Interviewer: This site on a cupin from Meiothermus sets a helix rich in charged side chains beside hydrophobic strands and proline-bearing loops. How does a nanobody meet such mixed chemistry?

The target is: MKTKYAQSASLRGLEVPGAVLRPFAGEHLMLLRAEGKAGSPLAAHAHPHEQITLVVSGRLRMRVGEEWLELGAGDLVHVPSNVEHEVLFLEDSVVFDAFHPVRQDLLERLEAQK

The starting nanobody is: QVQLVETGGGLVQPGGSLRLSCTASGFDLKLNTMNWVRQAPGKGLEWLSSISADSKKITYADSVKGRFTISRDNAKNTLYLQMNSLQPDDTAVYFCARLFDYGGVREFDYWGQGTQVTVSS

Computed backbone of the complex, before any changes:
């Protein structure tokens, strides 16, 4: 059995407005490296997948439900299942979103992107 | 491979009822917002109804509100549309569609091939 590994910045990226999304999935868990551009929002959304966000670098504002937070490097936030959230990147930022279960929709979208 | 297959269409008298089914394969229905959309002859697409992944947010177009009911059975990986009080202008091909919604991208990324519903006396 060979260990799955990657350099996260080298993962194939899904392009969305204001960010590049680079998923790395195991069987039940996913880490998504999101590279956000200063001044750009990630539009509000919700999903059944439970999420934890870790800010690796940069600075951002994030809404989870009705609460706004300012987050910088090393900060963590929990997004419960089906809770609406959105992001405004204040600086160019790198974050990791952990998901359970795997965001298959993101993987499928990436596969469709040539 | 993601696939959506609609069934349950047919010919029905005005005032009648039909129940449409949409069976999903290649993904878990319970993790996705699902939609019904129809296309009447010579017309564009008309969105009818949406049901969120947790089934707590259900919306309808005004044209069908009170007559149509969206539901799902996650154990069967199947989406339903119960259509009551059908009228001739409900005649259309009915599609189920999966919503992709992330990062400002909001679109139906997978569609079934559709099932024909014809309402005439």
């Amino acid at each position: 059995m060979k260990t799955k590994y990657a350099q996260s910045a080298s993962l194939r990226g899904l392009e969305v407005p204001g960010a590049v999304l680079r998923p790395f999935a195991g069987e039940h868990l996913m880490l998504l490296r999101a590279e956000g551009k200063a001044g750009s929002p990630l539009a509000a959304h919700a999903h059944p997948h439970e999420q934890i966000t870790l800010v690796v670098s940069g600075r951002l504002r994030m809404r989870v439900g009705e609460e706004w937070l300012e987050l910088g490097a090393g900060d963590l936030v929990h997004v419960p299942s089906n809770v609406e959230h959105e992001v405004l990147f204040l600086e160019d930022s790198v974050v990791f979103d952990a998901f359970h279960p795997v965001r298959q929709d993101l993987l499928e979208r990436l596969e469709a992107q040539k | 491979q993601v696939q959506l297959v609609e069934t349950g269409g047919g010919l029905v008298q005005p005032g009648g009822s039909l129940r449409l089914s949409c069976t999903a394969s290649g993904f878990d229905l319970k993790l996705n917002t699902m939609n019904w959309v129809r296309q009447a002859p010579g017309k564009g697409l008309e969105w009818l109804s949406s049901i969120s992944a947790d089934s707590k947010k259900i919306t309808y177009a005004d044209s069908v509100k009170g007559r149509f009911t969206i539901s799902r059975d996650n154990a069967k990986n199947t989406l339903y549309l119960q259509m009551n009080s059908l009228q001739p202008d409900d005649t259309a091909v009915y599609f189920c569609a999966r919503l992709f919604d992330y990062g400002g991208v909001r679109e139906f990324d997978y569609w079934g091939q559709g099932t024909q519903v014809t309402v005439s006396s």

Designer: Every structure and outcome here is a computational prediction, not an assay result. Numbering runs sequentially along each chain, with no antibody scheme. Initially the binder's CDR1 and CDR2 meet target loops, while CDR3 spans helix and strands. Each trial is compared with the parent sequence, the best design so far.

Interviewer: What is your best estimate: does R98N strengthen, weaken or preserve binding?

Designer: Weakens, by this estimate. Arg98 in CDR3 forms a salt bridge with Glu108 on the target helix. With short, neutral asparagine the binder has no reliable placement, plausibly for want of that bridge.

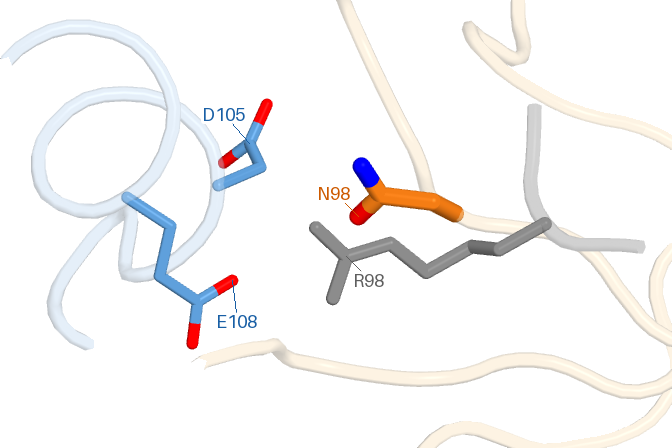
R98N near target Asp105 and Glu108, with the old side chain gray, the new one orange and target residues blue. Throughout, dashed lines are the polar contacts of just the one model drawn; a bond that most other predictions lack is treated as absent in the text.

Interviewer: After N32F, does the binder bind more or less avidly?

Designer: Far more avidly, the prediction suggests. Asn32 in CDR1 has no lasting contact, whereas phenylalanine rests against target Asp105, and the binder's Gly26 gains a backbone hydrogen bond to target Gln104. The ring probably helps seat CDR1 against the helix. This swap is kept.

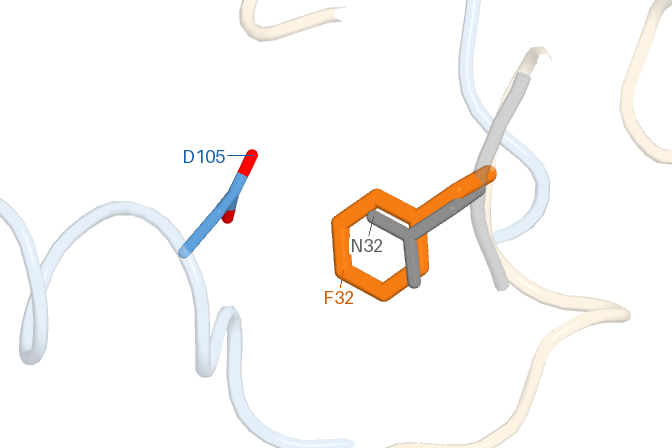
N32F beside target Asp105.

Interviewer: Weaker or stronger: the binder with L31F+E107D?

Designer: Weaker, as modelled. In CDR1, Phe31 keeps leucine's contacts with target Pro48 and Pro101 and adds His49. In CDR3, Asp107 retains glutamate's salt bridge to target Arg109. These contacts don't explain the loss, and this trial cannot separate the swaps.

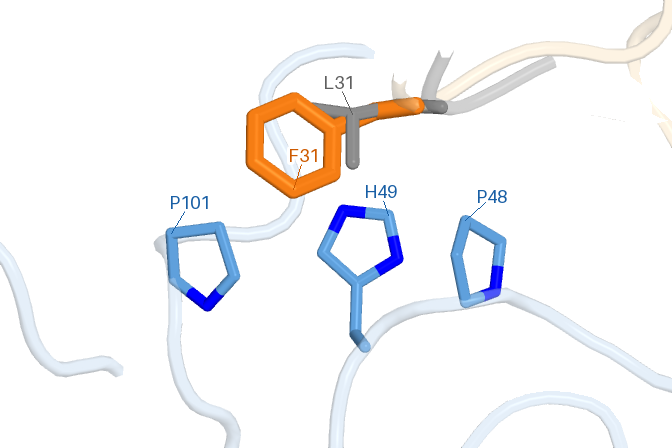
L31F beside target Pro48, His49 and Pro101.

Interviewer: Does F100E+D101S make the binder less effective?

Designer: Yes, much less in the prediction, with no dependable pose. In CDR3, Phe100 lies against target Asp105, Leu106 and Arg109, while Asp101 grazes target His45 and Arg103. Trading a ring for a carboxylate near Asp105 may be costly, though either swap could contribute.

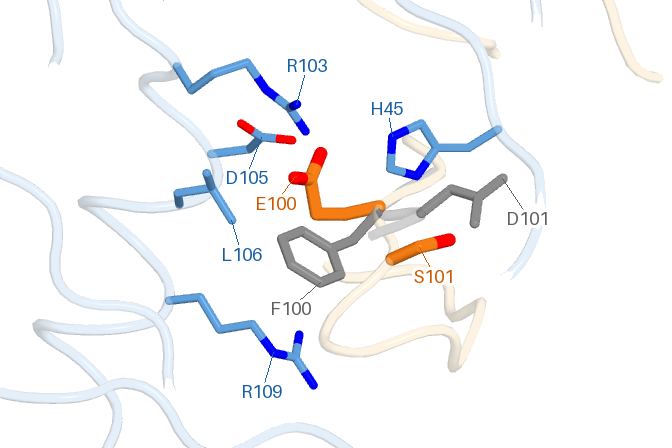
F100E+D101S laid onto the parent's pose, with target His45, Arg103, Asp105, Leu106 and Arg109.

Interviewer: Would you estimate that F32H+Y110K strengthens, weakens or preserves binding?

Designer: Greatly weakens, by this estimate, leaving the placement uncertain. The binder's Phe32 covers target Asp105, and Tyr110 in CDR3 brushes target Glu108. Both replacements are more polar and may pack less well.

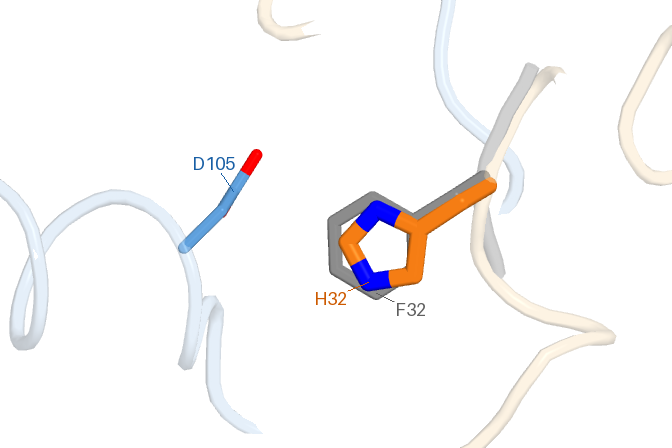
F32H beside target Asp105.

Interviewer: After R98A, is binding more or less avid?

Designer: Far less, it seems from the computation, and no convincing pose emerges. Alanine's methyl group cannot replace the salt bridge to target Glu108.

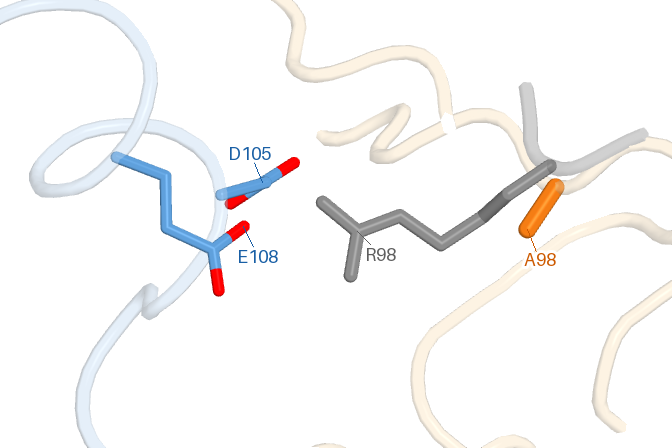
R98A laid onto the parent's pose, near target Asp105 and Glu108.

Interviewer: Weaker or stronger with Y102W+F108L?

Designer: Stronger, as predicted. In CDR3, Tyr102 contacts target Leu21, Leu32, His45 and Leu106; tryptophan contacts Val16, Leu21, Leu42 and Leu106. Backbone hydrogen bonds appear from binder Asp101 to target Arg103 and from binder Gly103 to target Ala43 and His45, although binder Val105 leaves target Val16. The larger ring may suit this hydrophobic patch. Neither residue at binder position 108 steadily touches the target, but that swap could help indirectly. Both are carried forward.

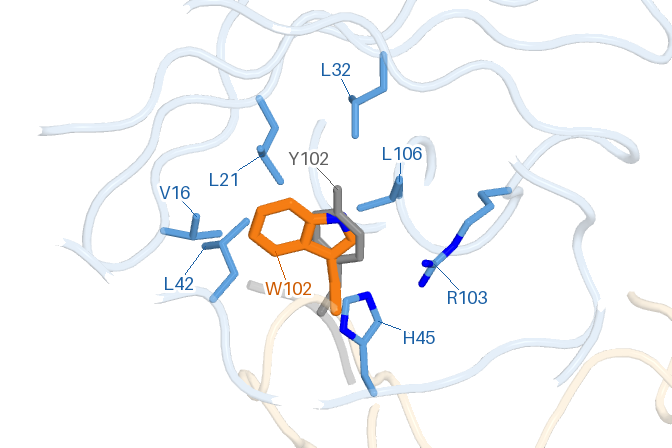
Y102W among target Val16, Leu21, Leu32, Leu42, His45 and Leu106.

Interviewer: Does F100Y+D109R render the binder less effective?

Designer: Yes, far less by prediction, with no trustworthy pose. Tyrosine adds a hydroxyl where binder Phe100 meets the helix. Asp109 in CDR3 sits near the like-charged target Glu108, so arginine looks helpful, but it is bulky and the helix carries positive charge too. Either swap could be responsible.

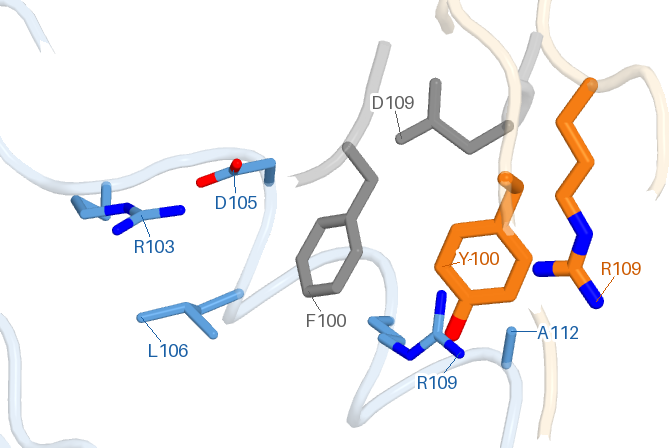
F100Y+D109R laid onto the parent's pose, with target Arg103, Asp105, Leu106 and Arg109.

Interviewer: Your best estimate for L31N+G103Y: does it strengthen, weaken or preserve binding?

Designer: Weakens it sharply, by this estimate. Binder Asn31 only skims the prolines that leucine rests on. Binder Tyr103 keeps glycine's backbone hydrogen bonds and adds packing against target Leu42, Ala43, His45 and His85 through Val87, while binder Trp102 exchanges target Leu42 for Leu32. Lost CDR1 packing or a crowded CDR3 may outweigh the additions.

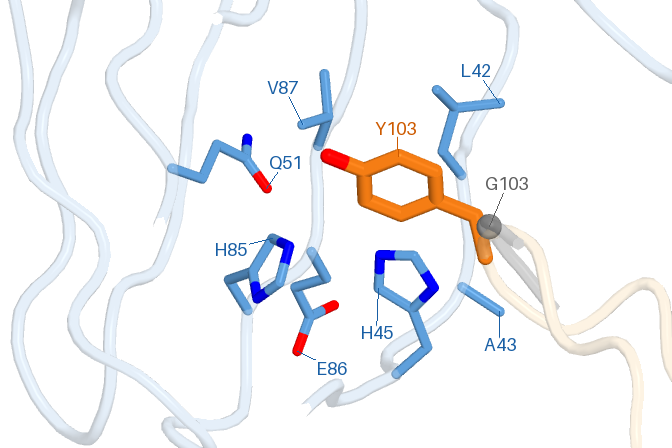
G103Y among target Leu42, Ala43, His45, His85, Glu86 and Val87.

Interviewer: After A53V, does it bind more or less avidly?

Designer: Much less avidly, the model suggests. Both side chains at this CDR2 position touch target Pro48, so the contacts offer no explanation. Perhaps branched valine needs more room.

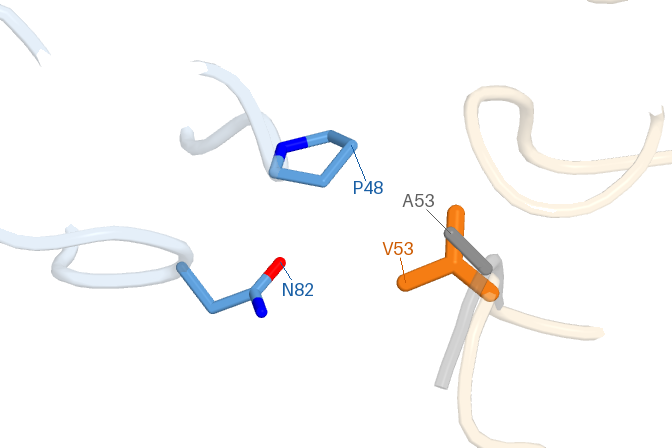
A53V near target Pro48 and Asn82.

Interviewer: Weaker or stronger: L31F alone?

Designer: Far weaker, as computed. The ring again adds target His49 to the two prolines, and the binder's Trp102 and Val105 gain target Leu32 and Val16, respectively. More contact evidently need not mean a better fit; leucine's shape may suit these loops better.

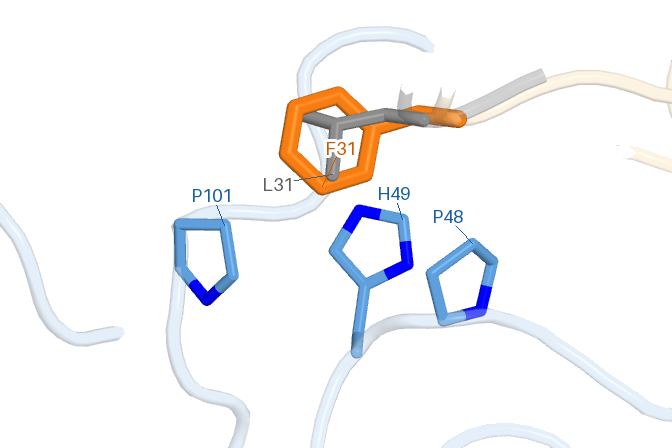
L31F beside target Pro48, His49 and Pro101.

Interviewer: Does D54N make binding less effective?

Designer: No; it is predicted to be about equally effective. Either residue in CDR2 only grazes target Asn82, so the charge seems unimportant. The parent sequence stays.

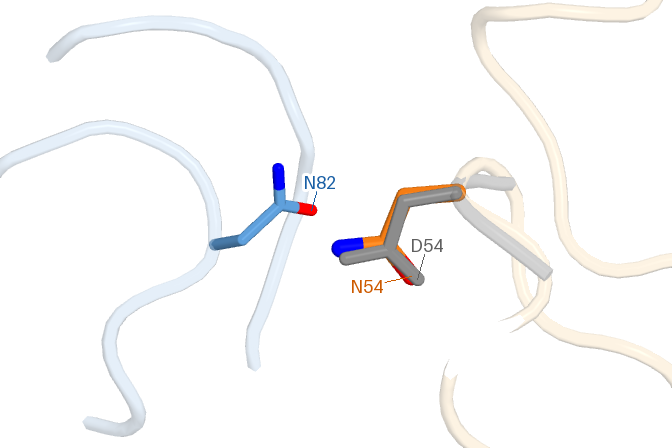
D54N beside target Asn82.

Interviewer: Do you expect R106Y to strengthen, weaken or preserve binding?

Designer: Weaken, by this estimate. Neither residue at this CDR3 position holds a steady target contact. Binder Val105 regains target Val16, but binder Asp101 loses its backbone hydrogen bond to target Arg103, suggesting an indirect effect on loop shape.

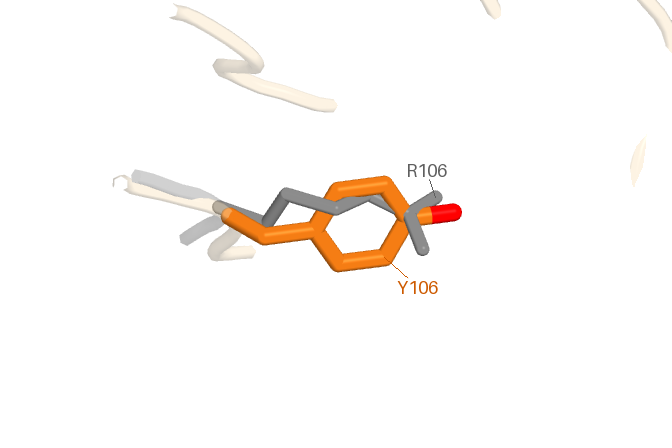
R106Y, with no target residue close enough to draw.

Interviewer: After E107D alone, is binding more or less avid?

Designer: More avid, the prediction suggests. The salt bridge to target Arg109 persists, and binder Trp102 picks up target Leu32. An acid shorter by one methylene may let CDR3 settle more snugly. That points to L31F as the liability in the earlier pair, though the parent sequence differs. Asp107 is kept.

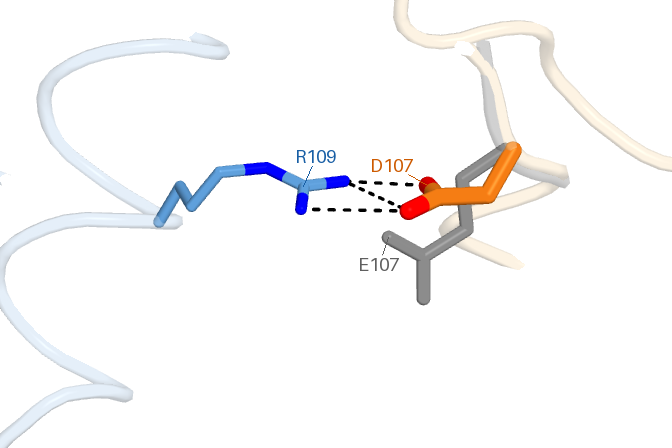
E107D beside target Arg109.

Interviewer: Weaker or stronger with R98K+G104L?

Designer: Much weaker, as modelled, and without a reliable pose. Lysine keeps the charge but lacks arginine's flat, forked group for pairing with target Glu108. Leucine adds bulk where the flexible Gly104 of CDR3 brushes target Ala43. The two effects cannot be separated.

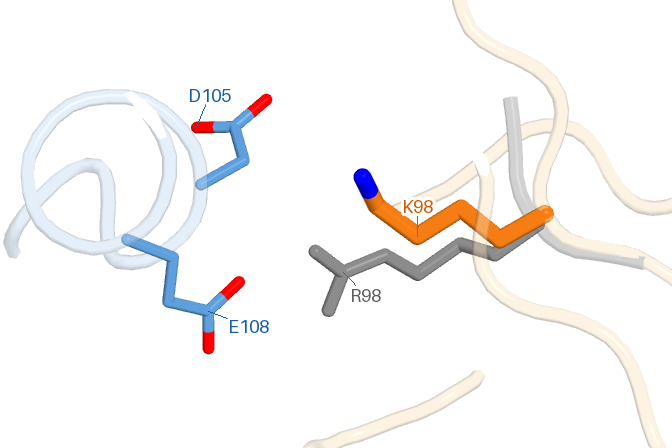
R98K near target Asp105 and Glu108.

Interviewer: Does D54S+D107I leave the binder less effective?

Designer: Yes, far less, by computation. Binder Asp54 rests against target Asn82 in this parent sequence, and serine hardly reaches it. Isoleucine reduces the salt bridge with target Arg109 to a glancing touch, while binder Val105 gains target Pro17. The lost charge pair is a likely cause, though serine may contribute.

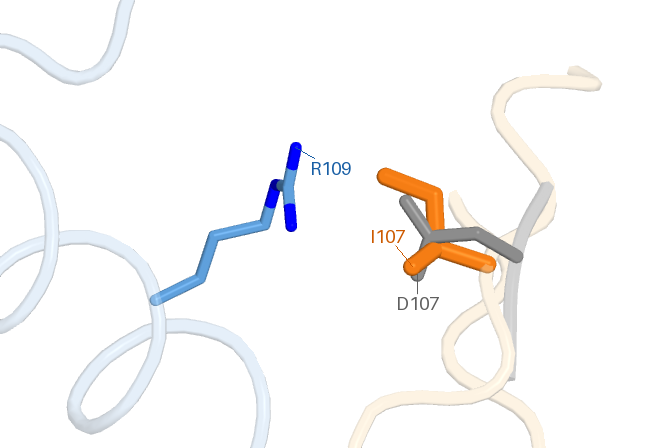
D107I beside target Arg109.

Interviewer: By your estimate, does R98F strengthen, weaken or preserve binding?

Designer: Greatly weakens, by this estimate, with no settled placement. Phenylalanine supplies bulk but no charge for target Glu108, so size alone appears insufficient.

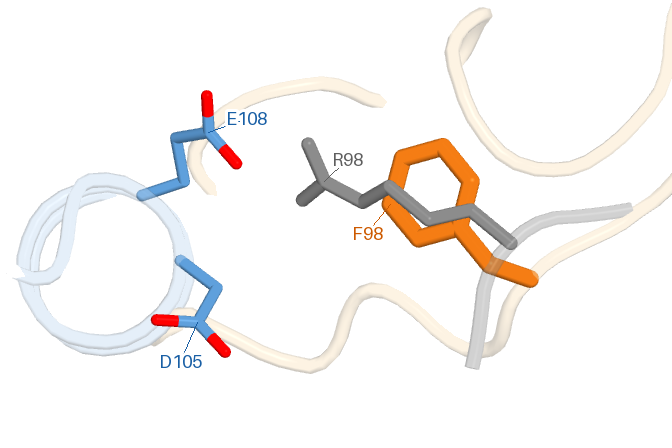
R98F laid onto the parent's pose, near target Asp105 and Glu108.

Interviewer: Which design comes out best?

Designer: The one carrying N32F+Y102W+E107D+F108L. It is predicted to bind far better than the start, with a confidently modelled interface.

Its sequence is: QVQLVETGGGLVQPGGSLRLSCTASGFDLKLFTMNWVRQAPGKGLEWLSSISADSKKITYADSVKGRFTISRDNAKNTLYLQMNSLQPDDTAVYFCARLFDWGGVRDLDYWGQGTQVTVSS

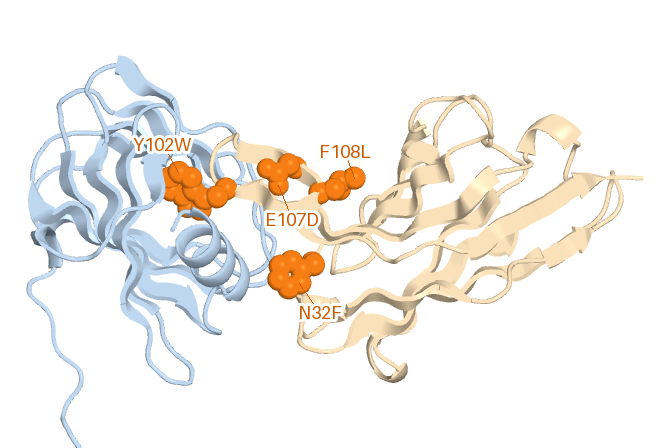
The whole final complex, target pale blue and binder pale orange, with side chains that differ from the start as orange spheres.

Interviewer: What does this target want from a binder?

Designer: Along the helix, the predictions favor charge pairs flanked by aromatic rings. The binder's Arg98 pairs with target Glu108, and its short Asp107 with target Arg109, while its Phe32 and Phe100 lie against the helix around Asp105. At the hydrophobic patch they favor binder Trp102, tested only alongside Leu108, with the neighboring backbone hydrogen bonded to target Ala43, His45 and Arg103. Against the target's Pro48 loop they favor modest aliphatic side chains, Leu31 and Ala53, while binder position 54 accepts either acid or amide.

They disfavor replacing the binder's Arg98, enlarging its Leu31 or Ala53, and putting tyrosine at its position 106. Less certainly, because those swaps come in pairs, they also disfavor more polar residues at binder positions 31, 32 and 100, bulk at Gly103 or Gly104, and losing the acid at 107.